# Tuning a nanobody against a Flavobacteriaceae DUF7793 protein

The target is a DUF7793 domain-containing protein from Flavobacteriaceae, possibly just one domain of it: MKKSFENSYATYSLVNNILCVSYKKGQLITLPAAKKIVSDRLRLQDHISLPVLCNISDFQYANYAARNYLAHTGSLLTQAVAIVCADIEQQSMSTYFIDVCVPSVPTRVFLDEPSAFQFLHNYKKVRL

The starting binder is a 112-residue nanobody (VHH): EVQLVESGGGLVQAGGSLRLSCVASGITVSNAPLAWYRQPPGNERDWVATIEEGRLFYADSVKGRFTVSRDNAKNTLYLQMNSLEPEDTATYYCWDFINRIWGQGTLVTVSS

In silico complex, binder last:
Amino acid sequence: MKKSFENSYATYSLVNNILCVSYKKGQLITLPAAKKIVSDRLRLQDHISLPVLCNISDFQYANYAARNYLAHTGSLLTQAVAIVCADIEQQSMSTYFIDVCVPSVPTRVFLDEPSAFQFLHNYKKVRL
Amino acid sequence: EVQLVESGGGLVQAGGSLRLSCVASGITVSNAPLAWYRQPPGNERDWVATIEEGRLFYADSVKGRFTVSRDNAKNTLYLQMNSLEPEDTATYYCWDFINRIWGQGTLVTVSS
């Protein structure tokens, strides 16, 4: 299936039943932005629970309120999350975010997309 | 232009104390989400502590021994390190989450 969508904060694509979200450059994500990101994700998912790959290579910063929302309420209809980082600095930052926000779903950090997809394969479900 | 300059590192005996400083320019410390990281010799940088929107967070390995504070008049972030152990030996860095800027680091060596 091919679906794609774009808003001011991210691009969304559905690849082999994994929802890929790539954050745009130069964005400071506050709670209203996080709610928009999730709202648009849910519209694209059309009530289907999916594993999610978040590419944060171009990401700048999300404040605590935004991160906490994404980790909990904003995890609606996600089976698991793989965070793909560009470098070790982002990996360290993402590990801090996970440790502080304690996401509601299985969440792992990766330095490459192939490893992230391999992790998410364990969470794919047949649409019923 | 944002700059972060760490200082206060040095050689200290186990059980001792040091206070590190991170002097900022181009940002206001009271408003910025800032962190301390450290890089032990031959290892990757590890998160130590964060001050973010009035919240303080600490890695488990330093809770109860390290304290983050700031002096807004001096635009400076501090890391008070007490009860130092040889495992605390590292280069300590200040990090700005928004601008994604590291300081140059300050070396702390804890001898047994």
């Amino acid at each position: 299936m091919k679906k794609s969508f774009e808003n001011s904060y991210a691009t969304y694509s559905l690849v082999n039943n994994i929802l890929c979200v790539s954050y745009k450059k130069g964005q400071l994500i506050t709670l209203p932005a996080a709610k928009k990101i999730v709202s648009d994700r849910l519209r694209l998912q059309d009530h289907i629970s999916l594993p999610v790959l978040c590419n944060i290579s171009d990401f700048q910063y999300a404040n605590y309120a935004a991160r906490n929302y994404l980790a909990h309420t904003g995890s609606l209809l996600t089976q698991a999350v793989a965070i793909v980082c560009a470098d070790i600095e982002q990996q360290s930052m993402s590990t801090y975010f996970i440790d502080v926000c304690v996401p509601s779903v299985p969440t792992r950090v990766f330095l490459d997309e192939p490893s992230a997809f391999q992790f998410l394969h364990n969470y794919k479900k047949v649409r019923l | 232009e944002v700059q972060l300059v760490e200082s206060g590192g040095g050689l200290v005996q186990a059980g001792g104390s040091l206070r590190l400083s991170c002097v900022a320019s181009g940002i206001t410390v009271s408003n910025a989400p800032l962190a301390w990281y450290r890089q032990p010799p031959g290892n990757e940088r590890d998160w130590v502590a964060t001050i973010e929107e009035g919240r303080l967070f600490y890695a488990d390995s330093v809770k109860g021994r390290f304290t983050v504070s700031r002096d807004n008049a001096k635009n400076t972030l501090y890391l008070q390190m007490n009860s130092l152990e040889p495992e605390d030996t590292a280069t300590y860095y200040c990090w700005d989450f928004i601008n994604r800027i590291w300081g140059q680091g300050t070396l702390v060596t804890v001898s047994s």

The target site combines loop residues, mainly F59 through N63, with helical surface that includes Y64, R67 and much of the stretch from E89 to V100. Numbering runs sequentially along each chain, with no antibody scheme. All structures and outcomes here are computed, and none is confirmed by experiment. Each design mutates the parent sequence, meaning the best binder so far.

## 1. F97M/I98V

What happens to predicted binding with F97M/I98V is that it stays about level. In CDR3, M97 keeps phenylalanine's contact with target Y61 but loses M93 and Y96, at no evident net cost. V98 preserves the hydrogen bond to target Q60, which uses the binder's backbone. Neither mutation is kept.

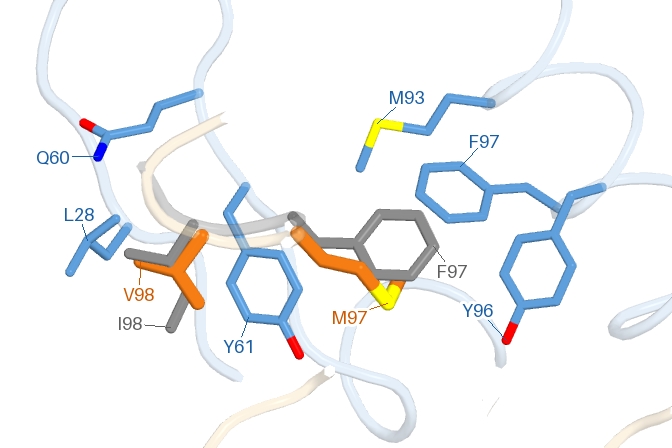
F97M/I98V, with old side chains gray, new ones orange, and target residues including Q60, Y61, M93 and Y96 blue. These views use one predicted model apiece and draw its polar contacts as dashes; the discussion ignores those that don't recur across predictions.

## 2. R55E/F57Q

In the computational screen, R55E/F57Q is predicted to weaken binding sharply. In CDR2, R55 rests on target Y64, and F57 lies against target Y64, Y96 and V100. E55 has no lasting contact and Q57 only grazes that patch, suggesting that these polar replacements cover a greasy surface poorly. The parent sequence stands.

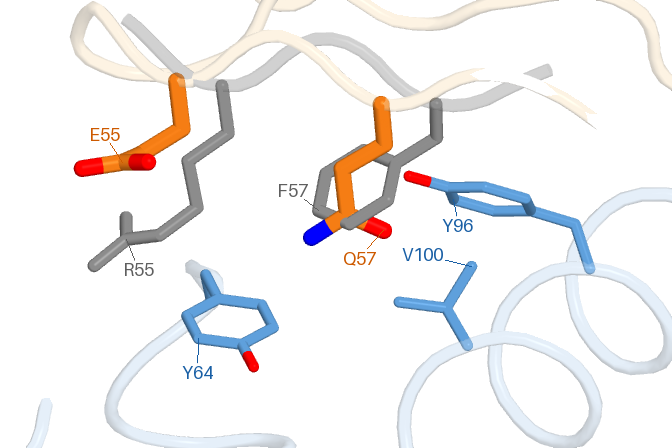
R55E/F57Q beside target Y64, Y96 and V100.

## 3. T50V

As for T50V, the binder ends up binding better in the model. Both side chains at this CDR2 position touch target Y96, but valine swaps a hydroxyl for a methyl, which probably suits the ring better. Binder W47 also gains packing and a hydrogen bond with target D99, and binder R100 bonds to the backbone of target F59. T50V joins the parent sequence.

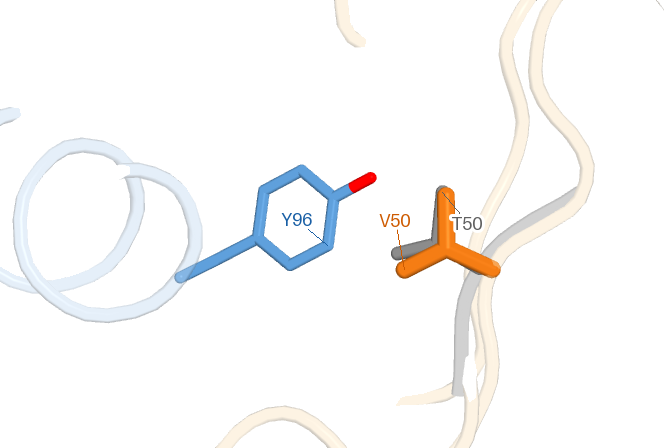
T50V beside target Y96.

## 4. E52Y

As a result of E52Y, predicted affinity decreases steeply. E52 in CDR2 hydrogen-bonds to target Y61 and Y96 and forms a salt bridge with target R67. Tyrosine is bulkier and uncharged, so it plausibly disrupts that network, though the mutant cannot be placed reliably enough to tell. E52 stays.

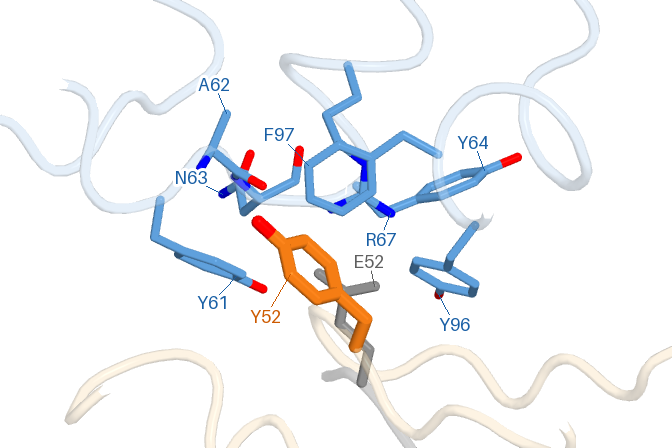
E52Y laid onto the parent's pose, near target Y61, R67 and Y96.

## 5. F97M/R100H

With F97M/R100H, modelled binding goes up. M97 holds target Y61 and Y96 while letting go of M93. Where R100 meets target Q90 and the F59 backbone, H100 sits against target Q60 and M93, hydrogen-bonding to E89 and the Q60 backbone. Binder E44 also reaches target I88. Histidine may cover what methionine vacates, but the credit belongs to the pair, and both carry forward.

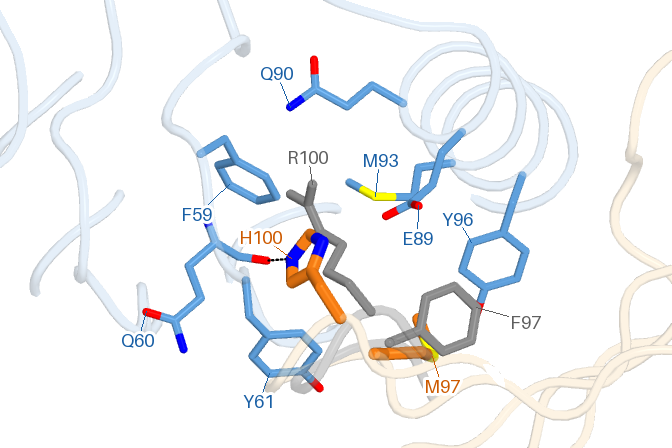
F97M/R100H among target Q60, Y61, E89, M93 and Y96.

## 6. P33L

The screen predicts that P33L weakens binding. Leucine in CDR1 touches target Y61 as proline does, but binder M97 loses that ring and binder E44 leaves target I88. A new hydrogen bond from binder Y37 to the target S92 backbone does not compensate. The larger side chain may crowd the packing around Y61, and proline is retained.

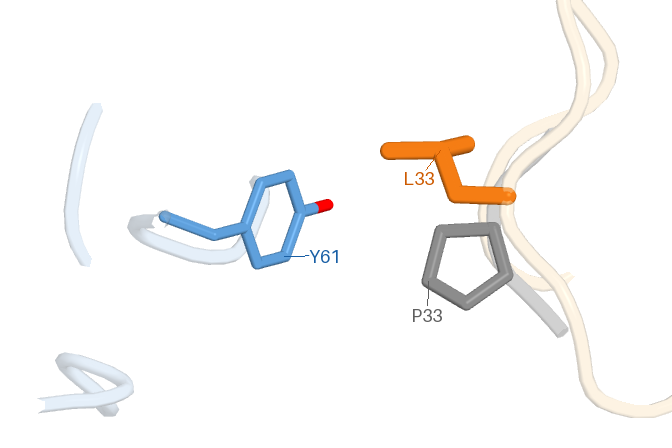
P33L beside target Y61.

## 7. S30G/N31D

As for S30G/N31D, the binder is expected to bind about as well as before. Neither CDR1 position makes a persistent target contact before or after, which fits the result. The parent sequence is unchanged.

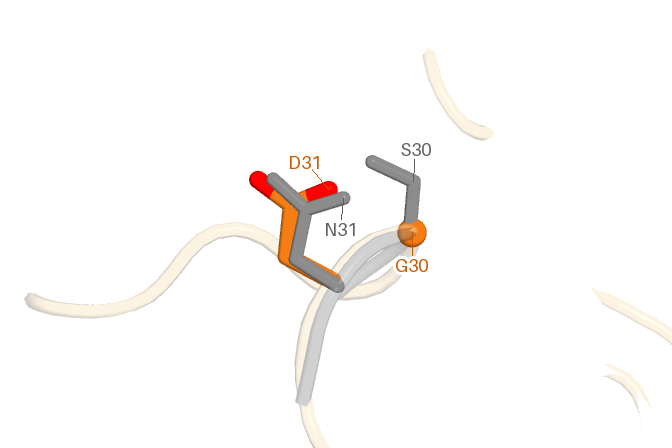
S30G/N31D, with no target residue close enough to draw.

## 8. V50T/H100R

As a result of V50T/H100R, computed affinity falls a long way. T50 still touches target Y96, but binder W47 loses target D99 and binder E44 loses target I88. R100 returns to target F59 and Q90, giving up Q60, E89 and M93. This undoes contacts from both earlier gains, so the cost cannot be assigned to either reversion alone. Both are dropped.

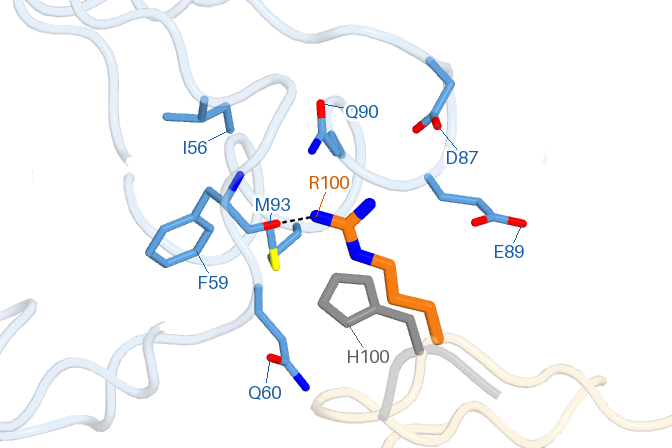
H100R among target F59, Q60, E89, Q90 and M93.

## 9. E52Q/R55Y

What happens to predicted binding with E52Q/R55Y is that it plunges. There is no trustworthy pose from which to read new contacts. Glutamine has roughly glutamate's shape without the charge, so losing the salt bridge to target R67 is a reasonable suspect, although replacing R55 beside target Y64 could also contribute. The pair is discarded.

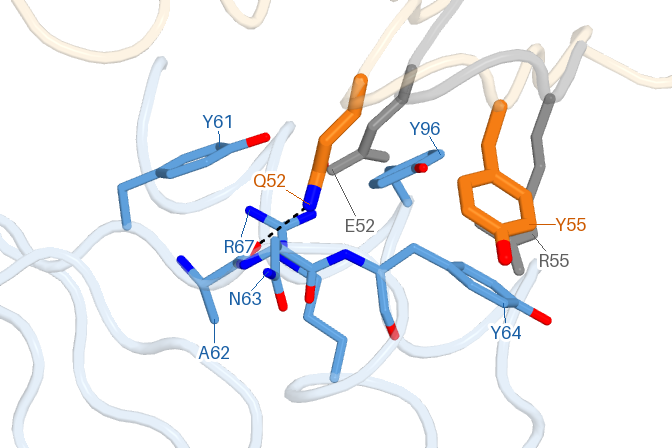
E52Q/R55Y with target Y61, Y64, R67 and Y96.

## 10. V50T/E53R

In the screen, V50T/E53R is predicted to weaken binding greatly. E53 in CDR2 touches and hydrogen-bonds to target N63, whereas R53 finds no stable partner. This time T50 slips off target Y96, while binder W47 loses target D99 and binder H100 loses target M93. The D99 contact again follows valine at binder position 50, and the parent sequence stands.

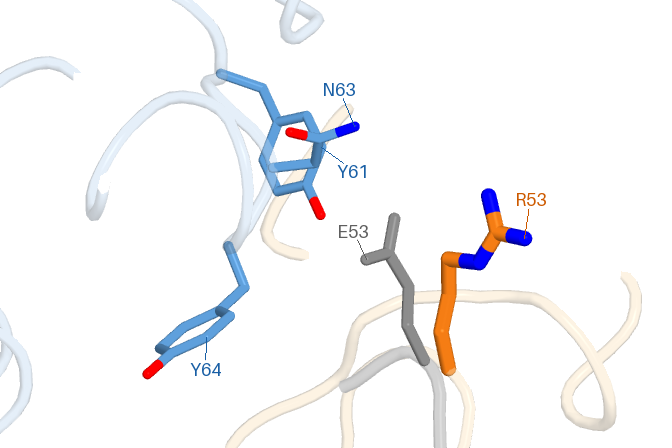
E53R near target Y61, N63 and Y64.

## 11. F57S/W95P

As for F57S/W95P, the modelled binder ends up binding worse. Serine only brushes target Y96 and V100 and misses Y64, probably being too small to replace the ring. P95 in CDR3 keeps tryptophan's contact with target M93. Target E89 gains a salt bridge to binder R45 but loses hydrogen bonds to binder H100 and W102. Neither mutation is kept.

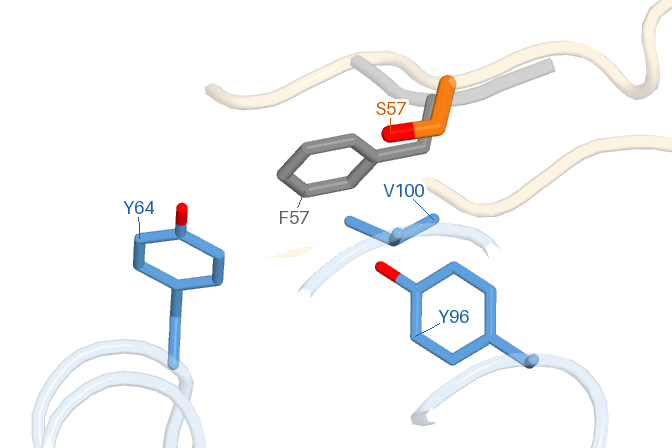
F57S beside target Y64, Y96 and V100.

## 12. E52W/M97L

As a result of E52W/M97L, expected affinity decreases drastically. The complex is too uncertain to show whether L97 keeps methionine's hold on target Y61 and Y96. Tyrosine, glutamine and tryptophan at binder position 52 now share the same outcome, which points toward a need for the acid facing target R67. The parent keeps E52 and M97.

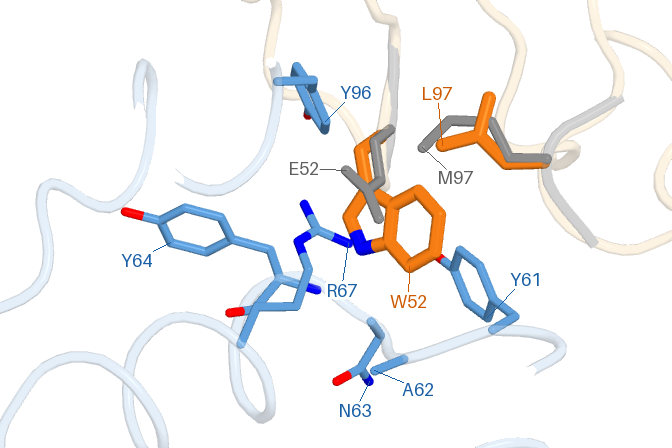
E52W/M97L laid onto the parent's pose, near target Y61, R67 and Y96.

## 13. N99R

With N99R, predicted binding essentially stays put. Although its CDR3 neighbors engage the target, neither asparagine nor arginine does so consistently, so the added charge seems to have nothing to work with. N99 remains.

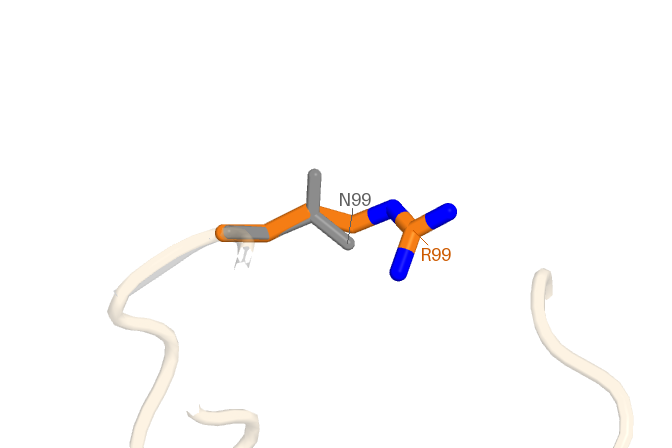
N99R, with no target residue near enough to show.

## 14. V50Y/W95L

The screen predicts much weaker binding for V50Y/W95L. Y50 still meets target Y96, but binder M97 shifts from that ring to target M93, which L95 only skims in place of tryptophan's packing. Tyrosine may be too bulky for valine's space, though this design alone cannot separate the mutations. The parent sequence is unchanged.

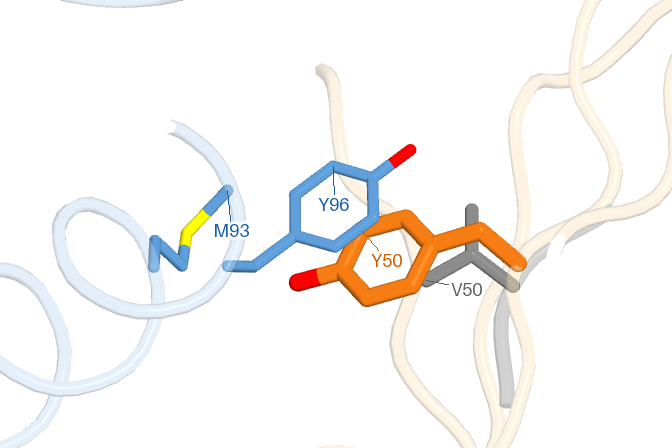
V50Y with target M93 and Y96.

## 15. G54D/W95L

As for G54D/W95L, the binder ends up with better predicted binding. L95 sits against target M93 as tryptophan does, and CDR2 position 54 has no settled contact either way. Hydrogen bonds from binder E53 to target N63 and binder H100 to target E89 disappear, so the contacts do not explain the gain. Both mutations carry forward, and leucine's acceptance here makes V50Y the likelier culprit in design 14.

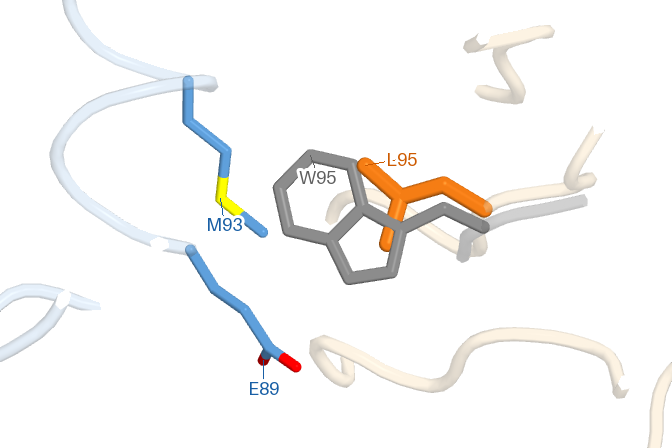
W95L near target E89 and M93.

## 16. R55I/M97I

As a result of R55I/M97I, computed affinity decreases. I55 keeps arginine's contact with target Y64, while I97 holds target Y61 but loses Y96. Branched isoleucine may lack methionine's reach, but design 1 tolerates losing that same contact, so R55I may matter too. Both are dropped.

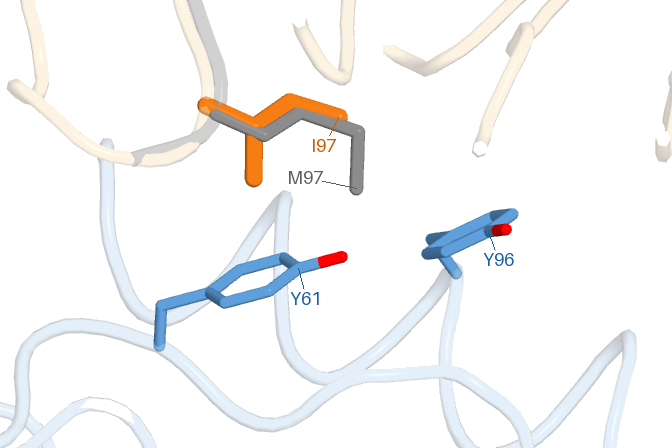
M97I beside target Y61 and Y96.

## 17. I98K/H100R

What happens to modelled binding with I98K/H100R is that it holds roughly steady. K98 keeps the backbone bond to target Q60 and the packing with Y61, and adds target L28. R100 still touches target Q60, trades M93 for Q90, and moves its hydrogen bond to the target F59 backbone. Either lysine offsets a loss or histidine is dispensable here. The parent sequence stands.

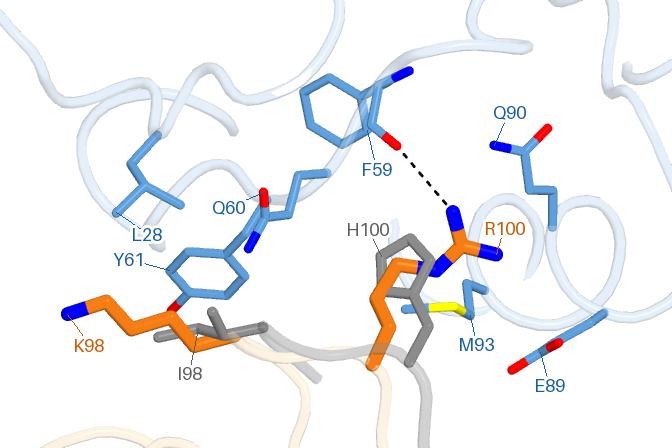
I98K/H100R among target L28, F59, Q60, Y61, Q90 and M93.

## The resulting nanobody and what the target wants

The best design is number 15, which carries T50V/G54D/W95L/F97M/R100H and is predicted to bind far better than the start, with a confidently modelled interface: EVQLVESGGGLVQAGGSLRLSCVASGITVSNAPLAWYRQPPGNERDWVAVIEEDRLFYADSVKGRFTVSRDNAKNTLYLQMNSLEPEDTATYYCLDMINHIWGQGTLVTVSS

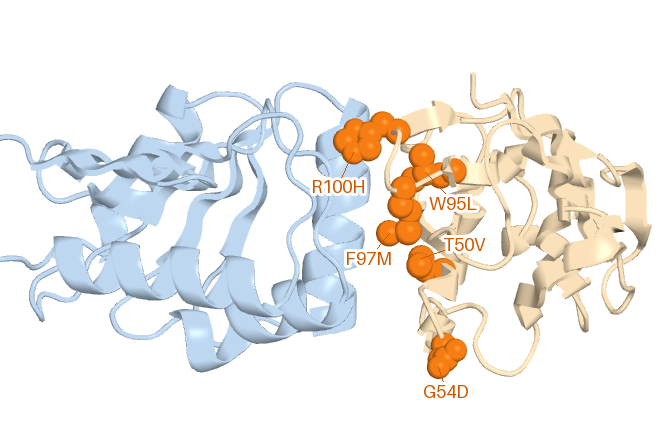
The whole final complex, with the target pale blue, the binder pale orange and the mutated side chains as orange spheres.

The predictions favor a binder built around the target's tyrosines. The clearest preference is glutamate at binder position 52, linking target Y61, Y96 and R67. Around it, they favor a small nonpolar valine at 50 against target Y96, an aromatic F57 across target Y64, Y96 and V100 with R55 alongside, and compact P33 on target Y61. The framework contributes too, with W47 on target D99 and W102 on target E89.

In CDR3, the favored arrangement puts nonpolar L95 on target M93, flexible M97 on target Y61 and Y96, and H100 on target Q60 and M93, though each arrives as part of a pair. Binder position 98 bonds through its backbone and appears permissive, while the mutations tried at 30, 31 and 99 make little difference.

The predictions argue most strongly against removing the acid at 52, and also against leucine at 33 and threonine at 50. On the less direct evidence of paired mutations, they disfavor a bulky ring at 50 and polar replacements at 57.